The target is phosphoribosyl-ATP pyrophosphatase.

Target sequence: MSKFCEVVNELYKIVEERKEKLPEGSYTAKLFRKGEDKILQKVGEEAVETILAFKSGDKNHTVYETADLIYHLLVALVNKGITLDEIGEELQKRMK

Starting nanobody (VHH), numbered sequentially along the chain: QVQLVETGGGLVQPGGSLRLSCTASGFTIEYANMHWVRQAPGKGLEWLSGINGFTGNTFYADSVKGRFTISRDNAKNTLYLQMNSLQPDDTAVYFCAKDENDFHFGEMDYWGQGTQVTVSS

A model of the two together, with the target as the first chain:
Amino acid sequence: MSKFCEVVNELYKIVEERKEKLPEGSYTAKLFRKGEDKILQKVGEEAVETILAFKSGDKNHTVYETADLIYHLLVALVNKGITLDEIGEELQKRMK
Amino acid sequence: QVQLVETGGGLVQPGGSLRLSCTASGFTIEYANMHWVRQAPGKGLEWLSGINGFTGNTFYADSVKGRFTISRDNAKNTLYLQMNSLQPDDTAVYFCAKDENDFHFGEMDYWGQGTQVTVSS
């Protein structure tokens, strides 16, 4: 299993824990407390930042913004109760 | 409300050691990104070390790597900086800071009052 796959699985579980516990001082918990509209706003903002990073030609910044977009997408998935397996099944279906 | 209180500073001779403490209230330190930052007389802020709230992984500036160790005691809601092999250049006010993020390091939104460390013979 690639490092990316292992890390994304681990990250999803951490994000689930933050939704369950809602600890004070956690940005992730704050997103869940603010709700879906705020979470989706962040997804949109990070998507724009990712586009700008690609256009900049800065590889390190592009990796940074891509990772931040993925993280916010995971927050949105956890908030809605959508599993990584459900996403993977949809992607695999398209690969046929 | 978020508060951070540093203690453990003082006067130490070159080659000596100190352990700084930062007691947090108003949030759970385990789930936050935390940092140590210092300011030497007449200088700007220098980031020293951080601990990631998601993973507990630790990170160090090259200037202190191998000499300083960041750690925390989640039961006491306290962040530590163990400083070894101190040199006169380490003389500074040392601050702990809470990061506004937890997945990745971001901007620091809360700071302690700082504790003075003086390294002098």
């Amino acid at each position: 299993m690639s490092k990316f796959c292992e890390v994304v699985n681990e990250l999803y579980k951490i994000v689930e824990e933050r939704k369950e516990k809602l600890p004070e001082g956690s940005y992730t918990a704050k997103l869940f407390r603010k709700g879906e509209d705020k979470i989706l706003q962040k997804v949109g903002e990070e998507a724009v930042e990712t586009i700008l990073a690609f256009k900049s030609g800065d590889k390190n910044h592009t990796v940074y913004e891509t990772a931040d977009l993925i993280y916010h997408l995971l927050v949105a998935l956890v908030n809605k109760g959508i599993t990584l397996d459900e996403i993977g099944e949809e992607l695999q279906k398209r690969m046929k | 409300q978020v508060q951070l209180v540093e203690t453990g500073g003082g006067l130490v001779q070159p080659g000596g050691s100190l352990r700084l403490s930062c007691t947090a209230s108003g949030f759970t330190i385990e789930y936050a990104n935390m940092h140590w930052v210092r300011q030497a007389p007449g200088k700007g802020l220098e980031w020293l070390s951080g601990i990631n709230g998601f993973t507990g992984n630790t990170f160090y500036a090259d200037s202190v790597k191998g000499r300083f160790t960041i750690s925390r005691d989640n039961a006491k809601n306290t962040l530590y900086l163990q400083m070894n092999s101190l040199q006169p250049d380490d003389t500074a006010v040392y601050f702990c800071a809470k990061d506004e993020n937890d997945f990745h390091f971001g901007e620091m939104d809360y700071w302690g009052q700082g504790t003075q460390v003086t390294v002098s013979s």

All structures and effects on binding here are computed rather than measured, and reflect how a structure prediction model judges the interface.

## Mutant 1: F27N

The predicted effect of F27N is unfavorable for binding. In the parent, the best design so far, binder F27 sits in CDR1 and rests against target loop residues E24 and G25. With asparagine there, the model cannot place the nanobody reliably. A small polar amide probably cannot replace the broad surface that a ring lays against a loop, and the parent keeps F27.

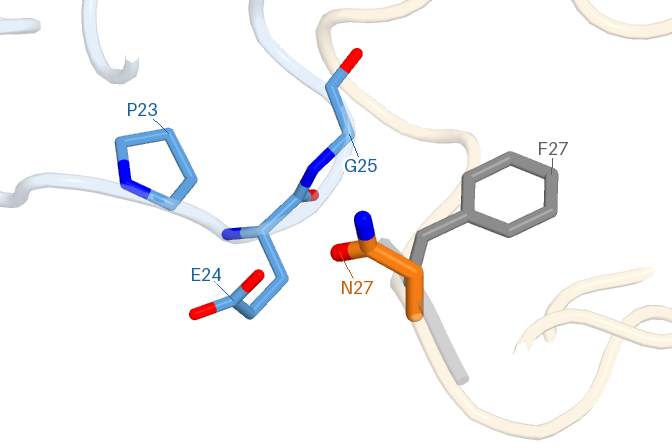
F27N overlaid on the parent's pose near target P23, E24 and G25, with the old side chain gray, the new one orange and target residues blue. Only one of the repeated predictions is pictured each time, with dashes for its possible hydrogen bonds; a bond that most other predictions lack is treated as absent in the text.

## Mutant 2: F27R

For F27R, the model predicts greatly impaired binding. Arginine might seem a natural partner for the acidic target E24, but no dependable complex emerges. Taken with asparagine, this suggests that the position needs nonpolar packing more than a complementary charge. The parent is unchanged.

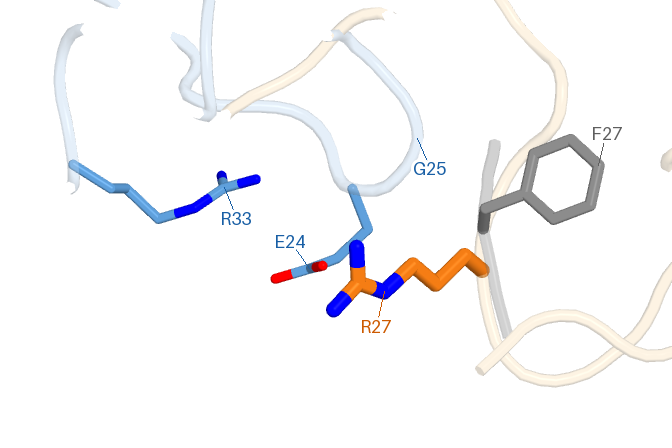
F27R overlaid on the parent's pose, with target E24, G25 and R33.

## Mutant 3: N101Y

Incorporating N101Y is expected to boost affinity. Binder N101, in CDR3, only grazes target Y27, whereas tyrosine packs against it. The added aromatic contact plausibly outweighs the loss of a hydrogen bond elsewhere, between binder Y31 and target K21. This mutant becomes the parent.

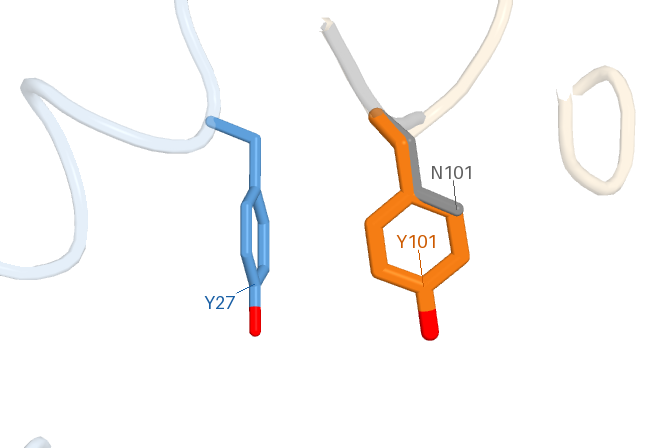
N101Y beside target Y27.

## Mutant 4: D102Q

The computed effect of D102Q is strongly unfavorable for binding. Binder D102, in CDR3, forms a salt bridge with target R18 and nestles against target S26, Y27 and T28. It also hydrogen-bonds to S26 and T28 and to the backbone of Y27 and T28 in that stretch. Glutamine leaves the binding geometry uncertain, perhaps because a longer, neutral side chain cannot fit such a closely spaced network. D102 stays.

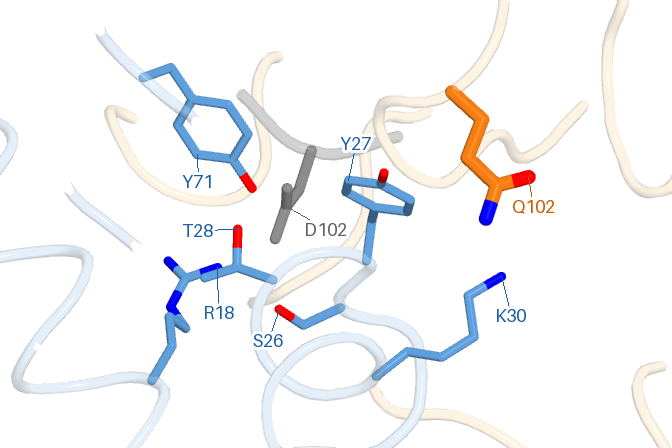
D102Q overlaid on the parent's pose, with target residues including R18, S26, Y27 and T28.

## Mutant 5: H104R

The model predicts much improved binding for H104R. Binder H104, in CDR3, hydrogen-bonds to target Y64. Arginine keeps that bond, packs against target Y64 and D68, and forms a salt bridge with D68. Its reach and positive charge likely suit this acidic spot on the helix.

Nearby, binder F103 trades target L11 for Y27, and binder F54 loses contact with target V15. H104R joins N101Y in the parent.

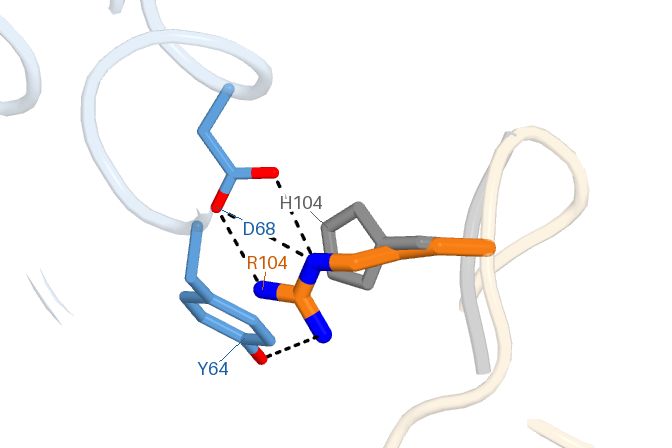
H104R with target Y64 and D68.

## Mutant 6: F103Y

Incorporating F103Y is predicted to leave affinity about the same. Binder F103, in CDR3, lies against target Y27 and Y71. Tyrosine retains both, adds contact with target D68 and H72, and hydrogen-bonds to D68.

Elsewhere, binder Y31 gains a backbone hydrogen bond to target R18 and binder D102 gains packing against target T28, while binder R104 stops packing against D68. The gains and the loss may offset each other, so a longer list of contacts need not mean a better design. The parent keeps F103.

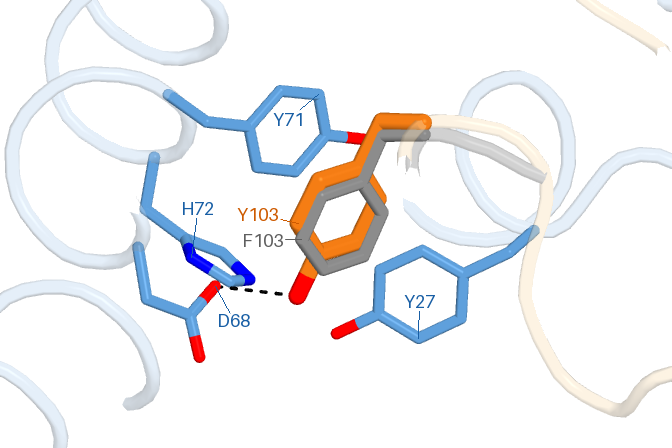
F103Y with target Y27, D68, Y71 and H72.

## Mutant 7: F27N

In the current parent, the predicted effect of F27N is strongly unfavorable for binding. The change again removes the ring that covers target E24 and G25, and the model finds no convincing placement. The improved CDR3 apparently cannot make up for this CDR1 contact, and F27 is retained.

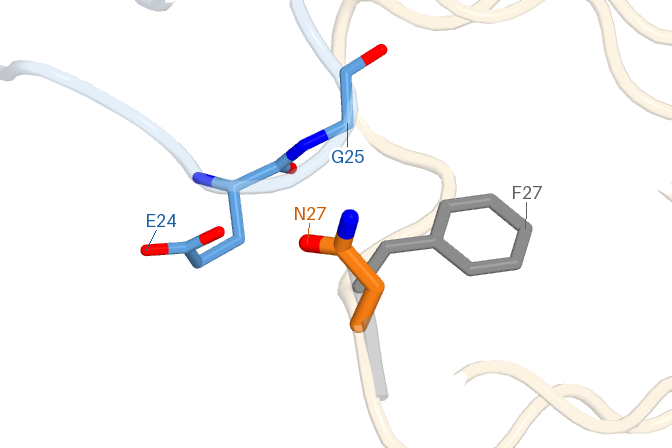
F27N overlaid on the current parent's pose, with target E24 and G25.

## Mutant 8: R104I

For R104I, the model predicts severely impaired binding. Isoleucine only brushes target Y64 and D68, without arginine's hydrogen bond or salt bridge. Binder F54 regains target V15, and binder F103 returns from target Y27 to L11, but these shifts do not compensate. A short, branched hydrocarbon seems poorly matched to two polar partners, and R104 stays.

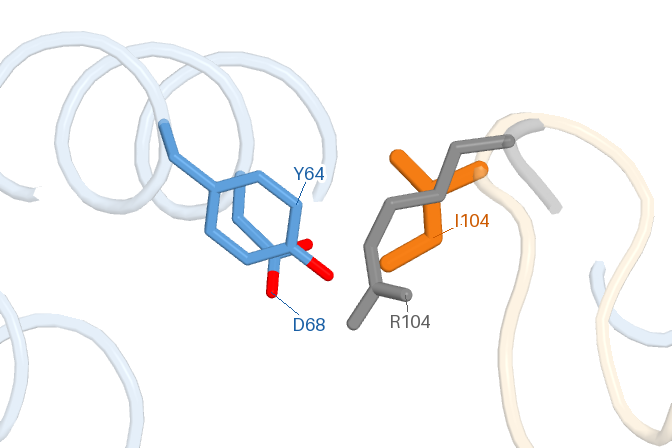
R104I with target Y64 and D68.

## Mutant 9: D102Y

Incorporating D102Y is expected to reduce affinity sharply. The compact carboxylate that engages target R18 and the S26 to T28 stretch gives way to a bulky ring, and the modelled complex becomes unreliable. Tyrosine can form hydrogen bonds, but its hydroxyl probably lies too far out to reproduce those of aspartate. The change is dropped.

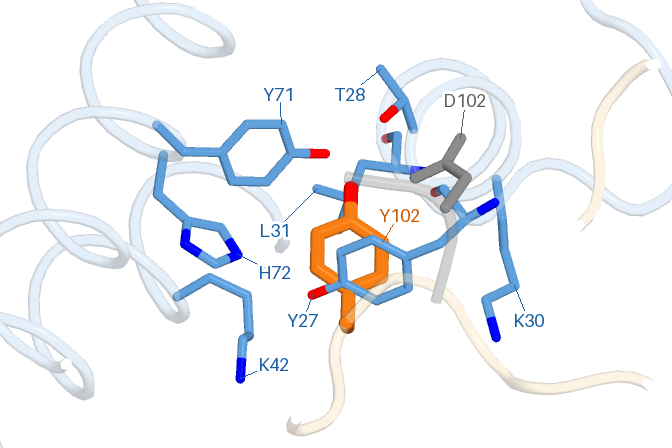
D102Y overlaid on the parent's pose, with target Y27, T28, K30, L31, K42, Y71 and H72.

## Mutant 10: R104L

The computed effect of R104L is highly unfavorable for binding. Leucine cannot supply arginine's polar bonds to target Y64 and D68, and no trustworthy pose results. Two differently shaped hydrocarbons both fare badly here, which points to a need for reach and polar chemistry. The parent keeps arginine.

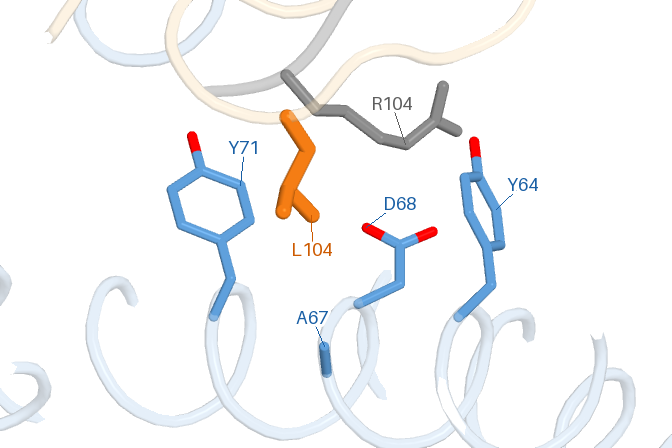
R104L overlaid on the parent's pose, with target Y64, A67, D68 and Y71.

## Mutant 11: Y31R

The model predicts much weaker binding for Y31R. Binder Y31, in CDR1, leans against target R18 and P23, while the mutant has no well-defined placement. Losing the ring may cost packing, and a positive charge near target R18 and K21 may add repulsion. This one mutant cannot separate the two explanations. Y31 remains.

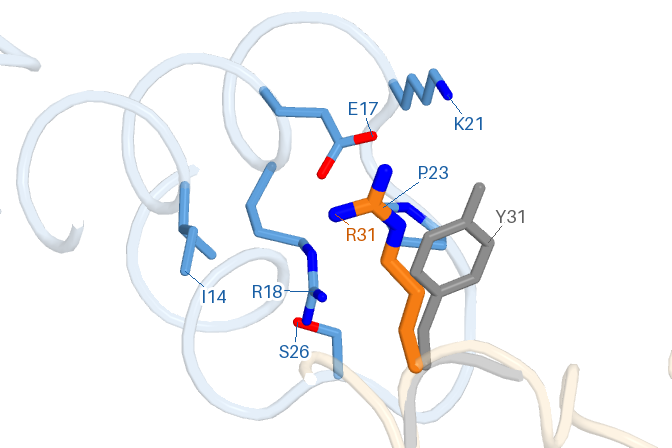
Y31R overlaid on the parent's pose, with target residues including E17, R18, K21 and P23.

## Mutant 12: D102G

Incorporating D102G is predicted to reduce affinity greatly. Glycine removes the side chain that bonds to target R18 and S26 through T28, and the model cannot settle on a complex. Excess bulk therefore cannot explain every result here. Glutamine, tyrosine and glycine all lack a short carboxylate, which is likely what the site needs. The parent keeps D102.

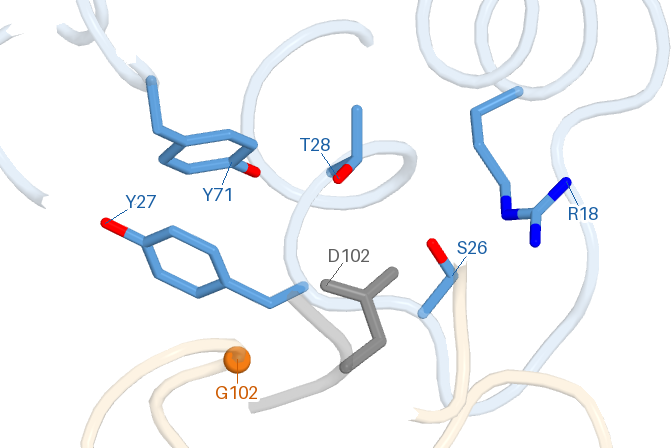
D102G with target R18, S26, Y27, T28 and Y71.

## Mutant 13: G53A

The predicted effect of G53A is favorable for binding. This CDR2 position makes a backbone hydrogen bond to target R18 with either residue. Elsewhere, packing against target T28 passes from binder F54 to binder D102, and D102 loses its salt bridge with R18, suggesting that its hydrogen bonds matter more than that charge pair.

The contacts do not clearly explain the gain, though alanine may steady the loop by limiting backbone flexibility. G53A is carried into the parent.

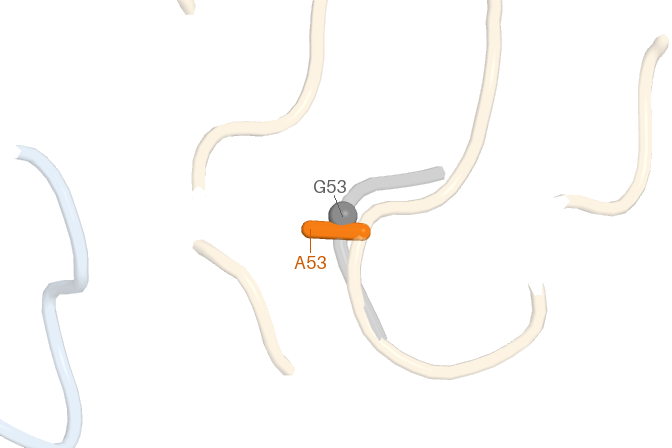
G53A, with no target residue close enough to be drawn.

## Mutant 14: T28R

For T28R in the binder's CDR1, the model predicts impaired binding. Binder T28 shares a backbone-to-backbone hydrogen bond with target E24, whereas arginine hardly contacts that residue despite its opposite charge. A side chain can influence a backbone bond, and the branched threonine may help hold the loop in a suitable shape. The parent keeps threonine.

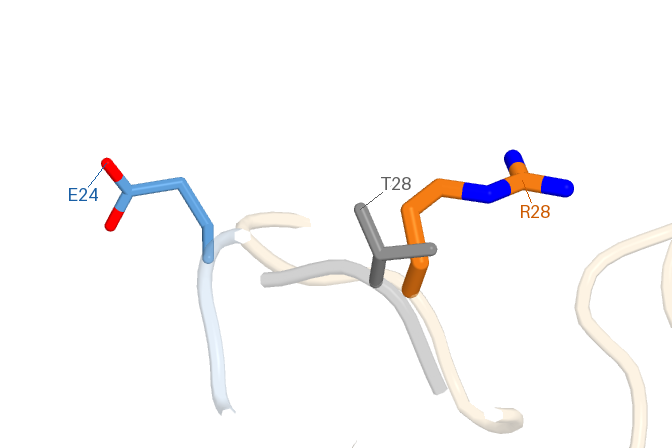
Binder T28R beside target E24.

## Mutant 15: F54I

Incorporating F54I is expected to lower affinity by a wide margin. Binder F54, in CDR2, spans target L11, I14, R18 and Y71. Isoleucine reaches only I14, and the neighboring binder A53 loses its backbone hydrogen bond to R18. Hydrophobicity alone appears insufficient, as this helical surface seems to need the breadth of a ring. F54 stays.

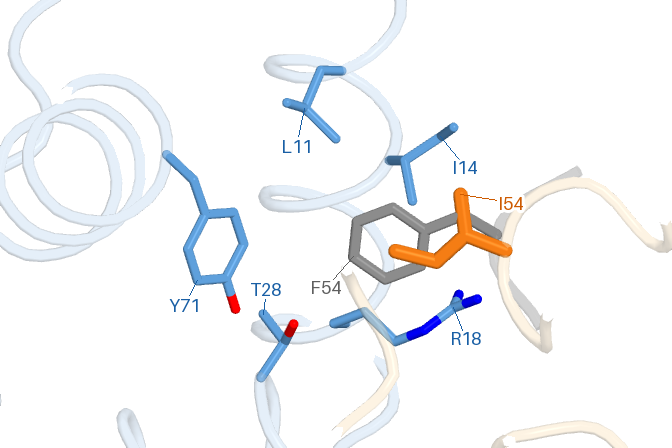
F54I with target L11, I14, R18, T28 and Y71.

## Mutant 16: G26N

The computed effect of G26N is roughly neutral for binding. Glycine and asparagine both merely skim target E24 from this CDR1 position, which probably leaves little to gain or lose. The change is not carried forward.

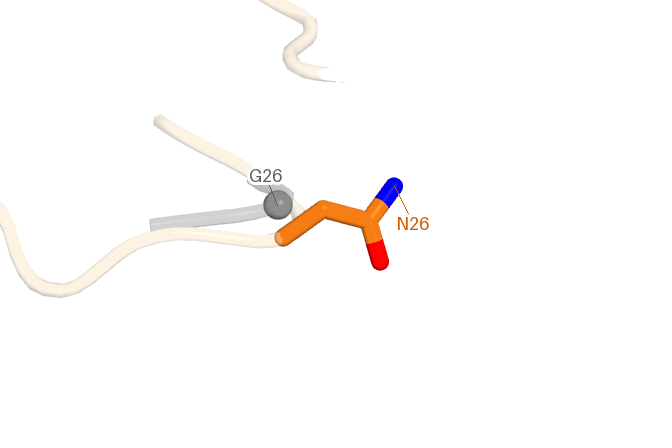
G26N, with no target residue near enough to be drawn.

## The best design and what the target favors

The best design is mutant 13, which combines G53A, N101Y and H104R. Its interface is modelled with confidence, and it is predicted to bind far better than the starting nanobody.

Final sequence: QVQLVETGGGLVQPGGSLRLSCTASGFTIEYANMHWVRQAPGKGLEWLSGINAFTGNTFYADSVKGRFTISRDNAKNTLYLQMNSLQPDDTAVYFCAKDEYDFRFGEMDYWGQGTQVTVSS

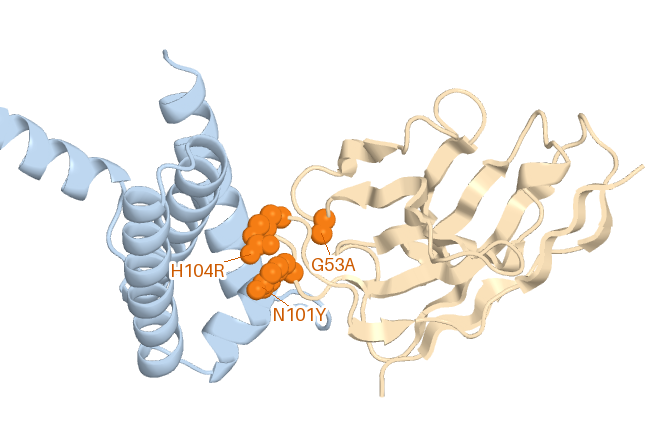
The whole final complex, with the target pale blue, the binder pale orange and the side chains changed by G53A, N101Y and H104R as orange spheres.

In CDR3, the predictions favor precise polar contacts among aromatic ones. Binder position 102 wants a short aspartate to hydrogen-bond with target S26 through T28, and position 104 wants a long, positive arginine to reach target Y64 and D68. Tyrosine at 101 covers target Y27, while phenylalanine and tyrosine serve about equally at 103 against target Y27 and Y71.

In the other loops, the predictions favor rings: binder F27 against target E24 and G25, binder Y31 against target R18 and P23, and binder F54 across target L11, I14, R18 and Y71. Threonine at binder position 28 and alanine at 53 are the preferred residues among those tried where the backbone makes the bond.

The changes the predictions disfavor are polar or charged replacements for the rings at binder positions 27 and 31, arginine at 28, a smaller aliphatic residue at 54, a hydrocarbon at 104, and any of the tested departures from aspartate at 102.